# Side-chain replacements in a nanobody against a pyridoxamine 5'-phosphate oxidase family protein

The target was a pyridoxamine 5'-phosphate oxidase family protein from Actinomycetota.

Target sequence: MSIAVELSDLPDTLAPYPWGYLVTVGPDLRAHVLAVPTRFLGGTFLFEAGRSTRANAAARPEVTLVFPPIEPHGYSLLVDGSAVVHDAHIEVRPSTAVLHRPAITASE

Starting nanobody, numbered sequentially along the chain: QLQLVESGGGLVQAGGSLRLSCTASGSTYDMGWFRQGPGKEREFVAVIFGDGGTIYYVDSVKGRFTISRDNAKNTLYLQMNSLKSEDTAVYYCAATISPRPGKMYWGKGTRVTVSS

Computed backbone of the complex, before any changes:
Amino acid sequence: MSIAVELSDLPDTLAPYPWGYLVTVGPDLRAHVLAVPTRFLGGTFLFEAGRSTRANAAARPEVTLVFPPIEPHGYSLLVDGSAVVHDAHIEVRPSTAVLHRPAITASE
Amino acid sequence: QLQLVESGGGLVQAGGSLRLSCTASGSTYDMGWFRQGPGKEREFVAVIFGDGGTIYYVDSVKGRFTISRDNAKNTLYLQMNSLKSEDTAVYYCAATISPRPGKMYWGKGTRVTVSS
């Protein structure tokens, strides 16, 4: 189940997500995953990142952030964006966002 | 509603310095400076996060600009040294009011023009 999130709503939508994962793609086309605190200001995300994460994002700037739910049965927030690599950190500029959870038919 | 008022912009020769200020009408958590040059999209310049004072700079200003804040005055500063023509832009202050991401507040901007 997915619910589209307008980027103008992203700051408010991020509020229940204190941390997430930055997903980058390595040279072997395997996902590399870095846990990051949620840091979002001025329409962009900013994270400290190590050398391999920065190398992945420089070579393949299309990245994804996954913010897991804190509450049981809650939605994850999935954000696709473009990375800009800086000295010691990565900026991620969001392009799309969705709230997502597994399809569940149980009512309780 | 939080209000942010920037000041300190102006015309300066390349190599010169300016100090920008942004006064908030109340307490803030994260704060930062963003800029928009002629014909360009807005870009981050420097930010200071409330979660321990973590600071980031865009590479093009690192070593030349210094962000700081005075919480007693609800004021954010940007000390800009060794200014270049590429630094010409409208500089905007941005802030949040809580530890969790949420509504973002923006100033109206202050213009900086660097002449060669």
């Amino acid at each position: 189940m997915s619910i589209a999130v307008e980027l103008s709503d992203l700051p408010d939508t991020l509020a229940p997500y204190p941390w997430g994962y930055l997903v980058t793609v390595g040279p072997d086309l395997r996902a590399h995953v870095l846990a990051v605190p949620t840091r979002f200001l001025g329409g962009t995300f900013l994270f400290e990142a190590g050398r391999s994460t920065r190398a992945n994002a420089a070579a393949r700037p299309e990245v994804t952030l996954v913010f897991p739910p804190i509450e049981p049965h809650g939605y994850s927030l999935l954000v696709d964006g473009s990375a800009v690599v800086h000295d010691a950190h990565i900026e991620v500029r969001p392009s799309t966002a969705v709230l997502h959870r597994p399809a569940i038919t149980a009512s309780e | 509603q939080l209000q942010l008022v920037e000041s300190g912009g102006g015309l300066v020769q390349a190599g010169g310095s300016l100090r920008l200020s942004c006064t908030a009408s109340g307490s803030t958590y994260d704060m930062g400076w963003f800029r928009q040059g002629p014909g360009k999209e807005r870009e981050f310049v420097a930010v200071i996060f409330g979660d321990g004072g973590t600071i980031y700079y865009v590479d093009s200003v690192k070593g030349r600009f210094t962000i700081s804040r005075d919480n007693a005055k609800n004021t954010l500063y940007l000390q800009m040294n060794s200014l270049k023509s590429e630094d010409t832009a409208v500089y905007y202050c941005a802030a949040t009011i809580s530890p969790r991401p949420g509504k973002m507040y923006w100033g109206k901007g202050t213009r900086v023009t660097v002449s060669s």

Nothing was measured at the bench; all structures and effects on binding were computed.

## F to N at 49, Y to E at 56

Replacing F with N at position 49 and Y with E at position 56 sharply decreased predicted affinity. In the starting binder, F49 lay against target R39, L41 and L46. Binder Y56 contacted target L46, F47, E48 and H89, and hydrogen-bonded to R39 and the E48 backbone. The mutant could not be placed reliably, perhaps because two smaller polar groups covered the leucines poorly.

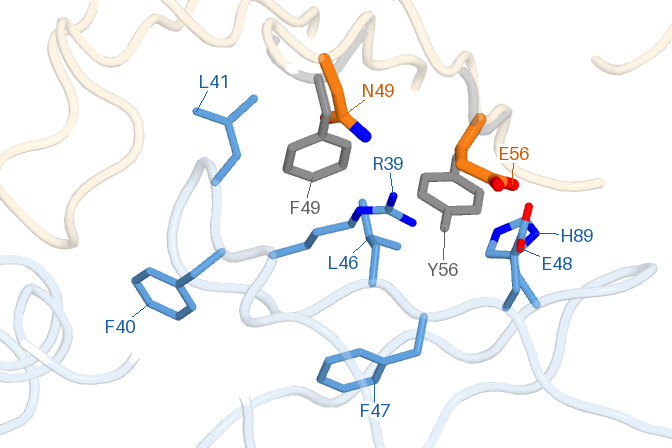
Binder replacements N49 and E56 (orange) and the old side chains (gray), overlaid on the parent pose beside target R39, L41, L46 and E48 (blue). The close-ups each come from a single predicted structure, whose polar contacts are dashed; the discussion ignores those that don't recur across predictions.

## Y to R at 56

Y to R at position 56 was predicted to destabilize the complex severely. No dependable pose remained, suggesting that a flexible cation near target R39 could not reproduce the ring's packing and hydrogen bonds.

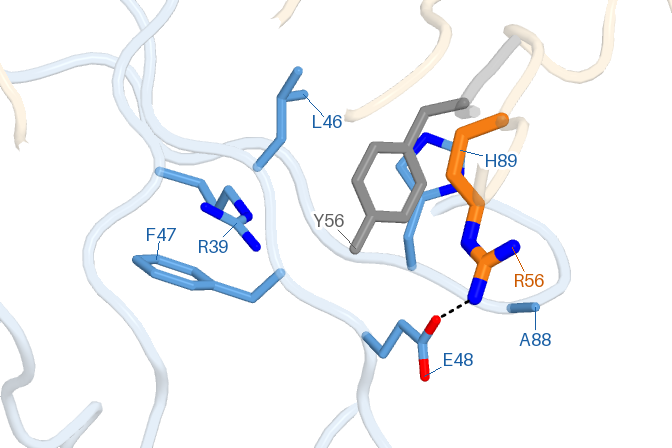
Binder Y56 replaced by R, with target R39, L46 and H89.

## G to D at 32, F to I at 49, R to N at 100

With G to D at position 32, F to I at position 49 and R to N at position 100, the modelled interaction became far weaker. The pose was uncertain. Possible causes included a charge near target L41, removal of the binder's F49 ring, and loss of its R100 hydrogen bond to the target A15 backbone.

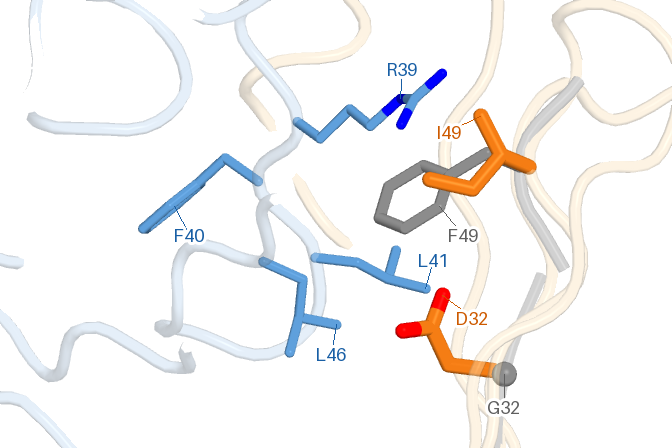
Binder replacements D32 and I49 on the parent pose, with target R39, L41 and L46.

## R to Y at 100

Predicted affinity decreased with R to Y at position 100. Tyrosine still rested against target A15 but lacked arginine's hydrogen bond to that backbone, which probably explained the decline.

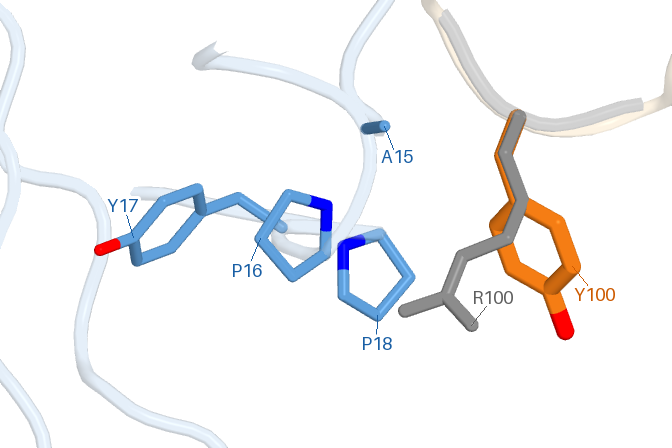
Binder R100 replaced by Y, with target A15 and P18.

## Y to E at 56, A to R at 95

The mutant with Y to E at position 56 and A to R at position 95 was much less likely to bind, by the model, and had no convincing pose. Binder A95 had only grazed target L41, so the likelier cause was exchanging the well-packed Y56 for a carboxylate near target E48.

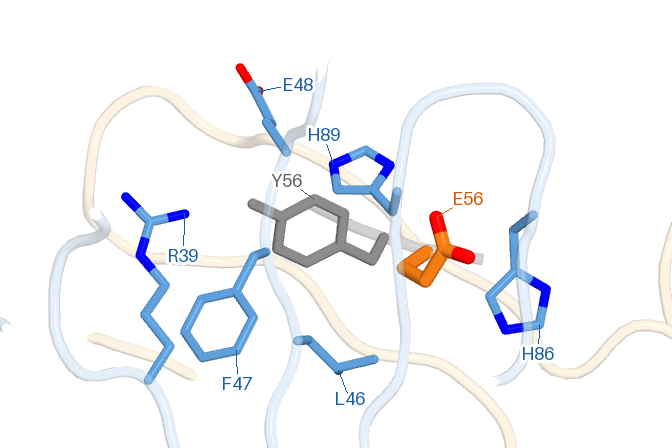
Binder Y56 replaced by E, with target R39, L46 and E48.

## M to W at 31, Y to K at 56

M to W at position 31 with Y to K at position 56 was far inferior by the score. No reliable complex emerged. Lysine may have shared arginine's drawbacks at position 56, although tryptophan's bulk, where binder M31 had brushed target L41, could also have contributed.

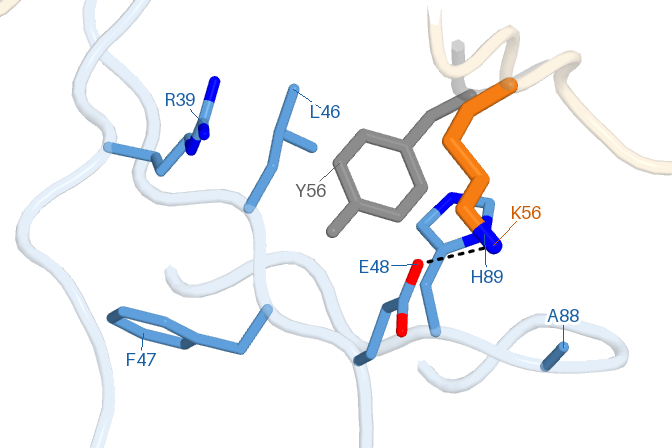
Binder Y56 replaced by K, with target R39, E48 and H89.

## G to M at 102

G to M at position 102 left predicted affinity essentially unchanged. Methionine reached target T38, but glycine's backbone hydrogen bond to target P11 disappeared, as did the packing of binder P101 against target L14 and T38. Gains and losses apparently cancelled.

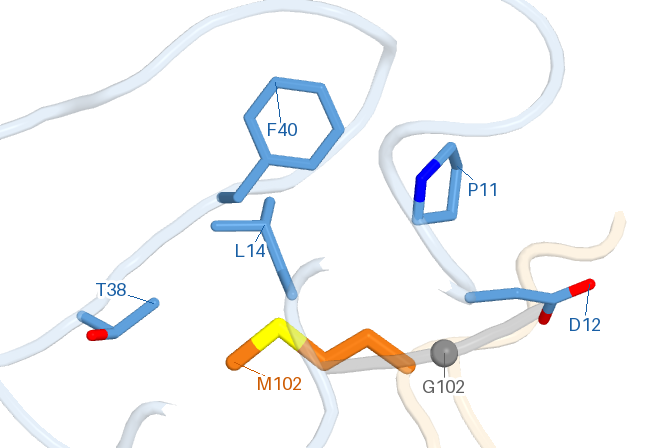
Binder G102 replaced by M, with target P11, L14 and T38.

## A to I at 94, A to R at 95

A to I at position 94 and A to R at position 95 were together predicted to stabilize the complex, and this mutant became the parent sequence. Unlike alanine, binder I94 packed against target L41, while R95 made no lasting contact. Binder F34 gained target T44, and binder M104 lost target G42. Better burial of the leucine was a plausible benefit, but neither replacement was tested alone.

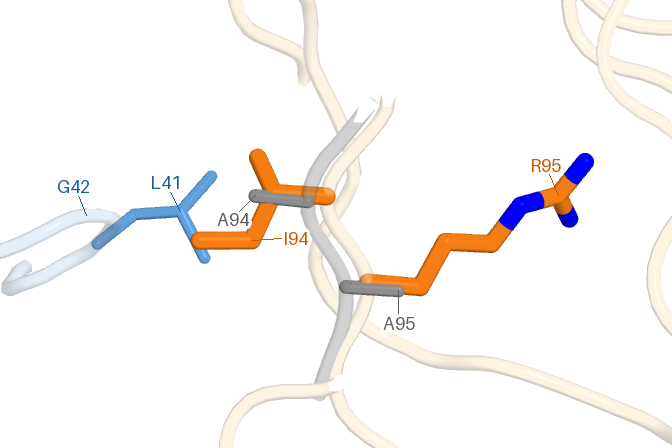
Binder replacements I94 and R95, with target L41 and G42.

## G to Y at 102

The modelled interaction weakened greatly with G to Y at position 102. Glycine had supplied a backbone hydrogen bond to target P11, and the mutant had no trustworthy pose. In this sequence, with rigid P101 adjacent, the binder loop may have been unable to accommodate a ring.

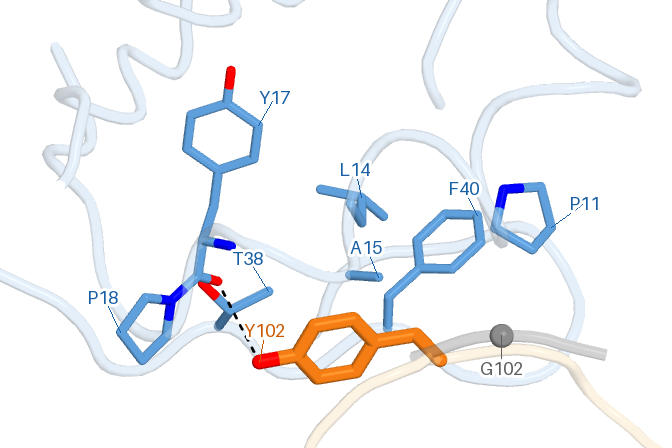
Binder G102 replaced by Y, with target P11, L14 and F40.

## M to S at 104

M to S at position 104 increased predicted affinity and was carried forward. Methionine had lain against target P11, F40 and L41, whereas serine hydrogen-bonded to the target G42 backbone. Binder P101 gained target A15, and binder F49 lost target L41. A small hydroxyl seemed to suit the accessible glycine backbone well enough to outweigh the lost packing.

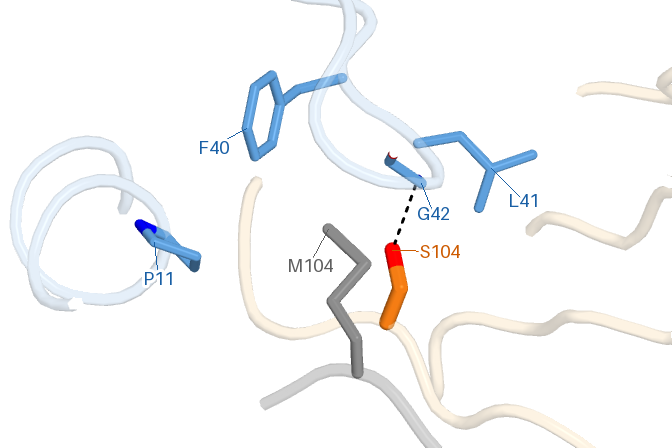
Binder M104 replaced by S, with target F40, L41 and G42.

## G to P at 32, V to I at 47, R to Y at 100

G to P at position 32, V to I at position 47 and R to Y at position 100 made binding far less likely, by the model. No pose was credible. Binder R100 had only skimmed target A15 and P16, while binder V47 had packed against target L41 and L46. Isoleucine might have crowded these leucines, or proline distorted the nearby binder strand.

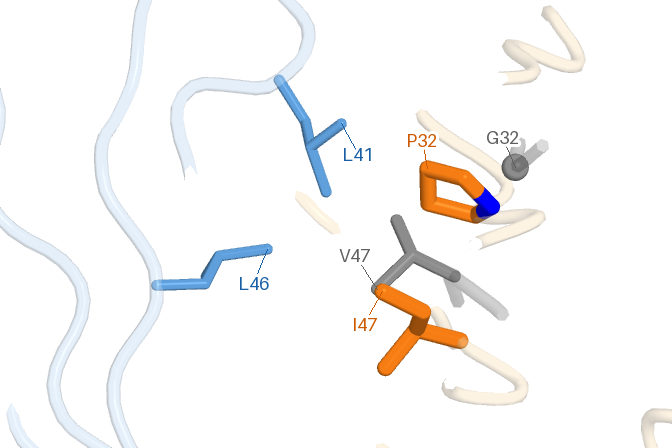
Binder replacements P32 and I47, with target L41 and L46.

## T to I at 54

T to I at position 54 was about equal to the parent sequence by the score and was not kept. Threonine's hydrogen bond and packing with target R39 gave way to a glancing contact, perhaps tolerated because binder D51 and Y56 also engaged that arginine.

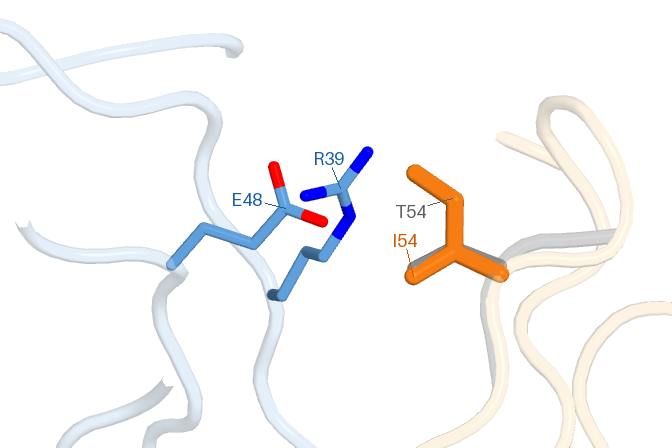
Binder T54 replaced by I, with target R39 and E48.

## G to W at 32, F to D at 49, D to E at 51

Predicted affinity fell steeply with G to W at position 32, F to D at position 49 and D to E at position 51. The binder's placement became uncertain. Tryptophan may have crowded target L41, aspartate was a poor chemical match for target L46, and the longer glutamate could have strained the salt bridge to target R39.

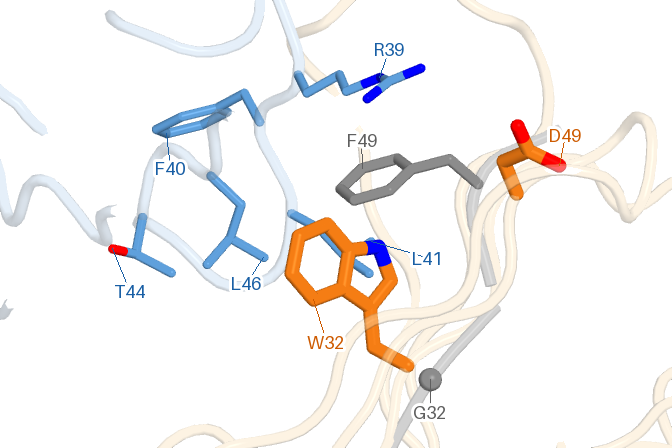
Binder replacements W32 and D49 on the parent pose, with target R39, L41 and L46.

## I to A at 94, P to D at 101, G to Y at 102

I to A at position 94, P to D at position 101 and G to Y at position 102 strengthened the modelled interaction, giving a new parent sequence. Binder Y102 spread across target P11, L14, A15, T38 and F40, taking over the surface that proline had covered, while D101 had no persistent partner. Binder A94 only grazed target L41, but binder F49 regained it.

The same tyrosine had fared badly earlier. Removing proline may have freed the loop to seat the ring, although positions 94 and 104 also differed between those mutants.

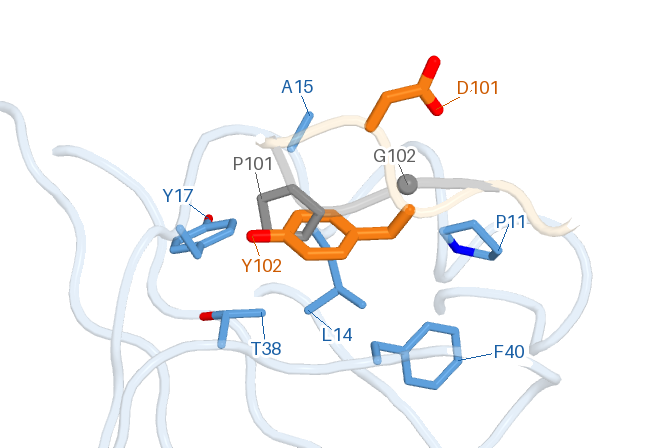
Binder replacements D101 and Y102, with target P11, L14, A15, T38 and F40.

## Y to Q at 56, Y to M at 102

Y to Q at position 56 with Y to M at position 102 was predicted to destabilize the complex. Binder Q56 retained target L46 and H89 but lost F47, E48 and both hydrogen bonds. Binder M102 kept most of tyrosine's contacts but missed target A15. Binder D59 also approached the like-charged target D87, so the cost may have had several sources.

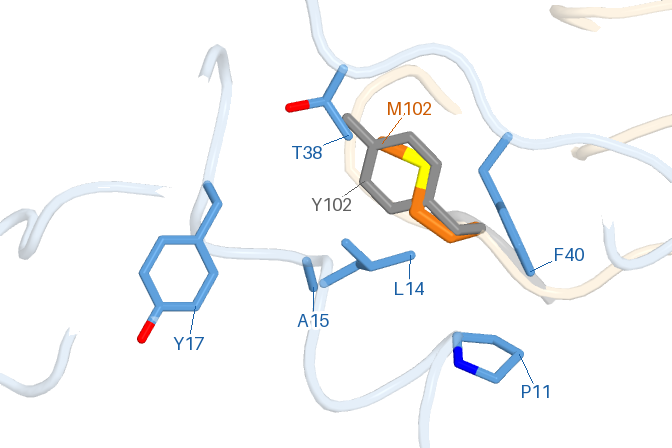
Binder Y102 replaced by M, with target P11, A15 and F40.

## F to Q at 49, Y to S at 56, R to L at 95

F to Q at position 49, Y to S at position 56 and R to L at position 95 scarcely changed predicted affinity and were not retained. Binder Q49 left the target leucines but hydrogen-bonded to target R39, which binder T54 released. Binder S56 touched target L46 and hydrogen-bonded to H89, while position 95 remained peripheral. The new polar bonds may have compensated for both rings.

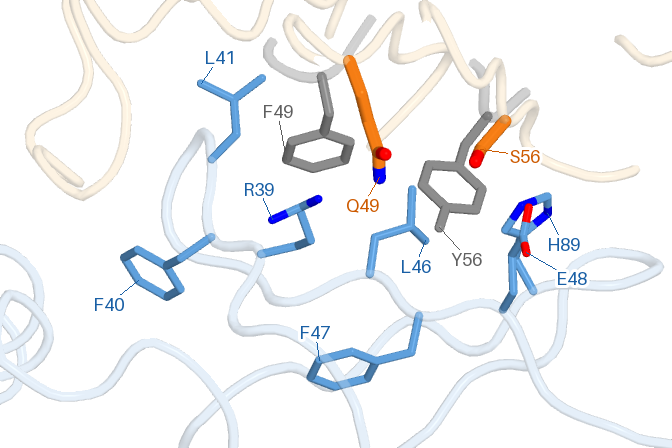
Binder replacements Q49 and S56, with target R39, L46 and H89.

## R to Y at 100

On this parent sequence, R to Y at position 100 left the modelled interaction about as strong and was not adopted. Arginine's contact with target P18 gave way to a light touch on A15, and binder D101 neared the like-charged target D12. Here arginine had no backbone hydrogen bond to lose, which could explain why the earlier penalty did not recur.

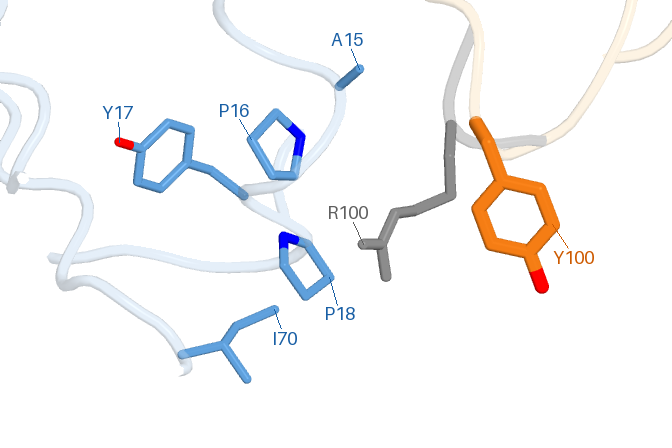
Binder R100 replaced by Y, with target A15, P16 and P18.

## The resulting design and the target's preferences

The best design carried R95, D101, Y102 and S104, and was far superior to the start by the score, with a confidently predicted interface.

Final sequence: QLQLVESGGGLVQAGGSLRLSCTASGSTYDMGWFRQGPGKEREFVAVIFGDGGTIYYVDSVKGRFTISRDNAKNTLYLQMNSLKSEDTAVYYCARTISPRDYKSYWGKGTRVTVSS

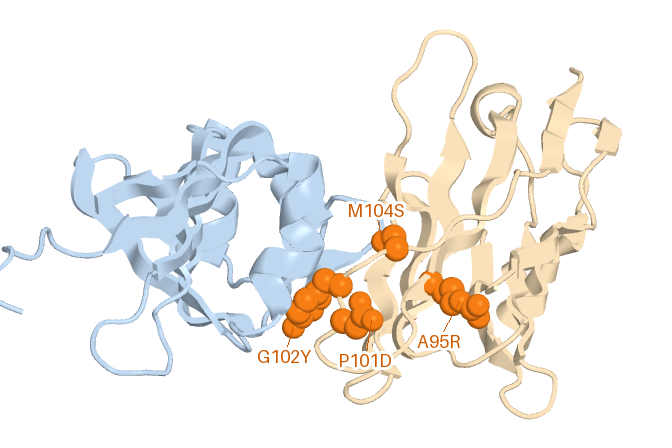
The final complex, with the target pale blue, the binder pale orange and side chains differing from the start as orange spheres.

The predictions favored hydrophobic cover for target L41 and L46, supplied by binder F34, F44, V47 and F49. Around this core, binder D51 formed a salt bridge with target R39, and binder K62 with target D87. Position 56 was well served by tyrosine, which both packed and hydrogen-bonded, although serine was tolerated alongside Q49 and L95. The predictions also favored a small hydroxyl at 104 for the target G42 backbone, and tyrosine at 102 for the patch around target L14 and F40, the latter only in the sequence that also had A94, D101 and S104.

Binder position 54 tolerated isoleucine, and position 100 tolerated tyrosine once its hydrogen bond was gone. The predictions argued against a charge of either sign at 56. Every mutant that replaced binder G32 also fared badly, though each carried other replacements that may have shared the blame.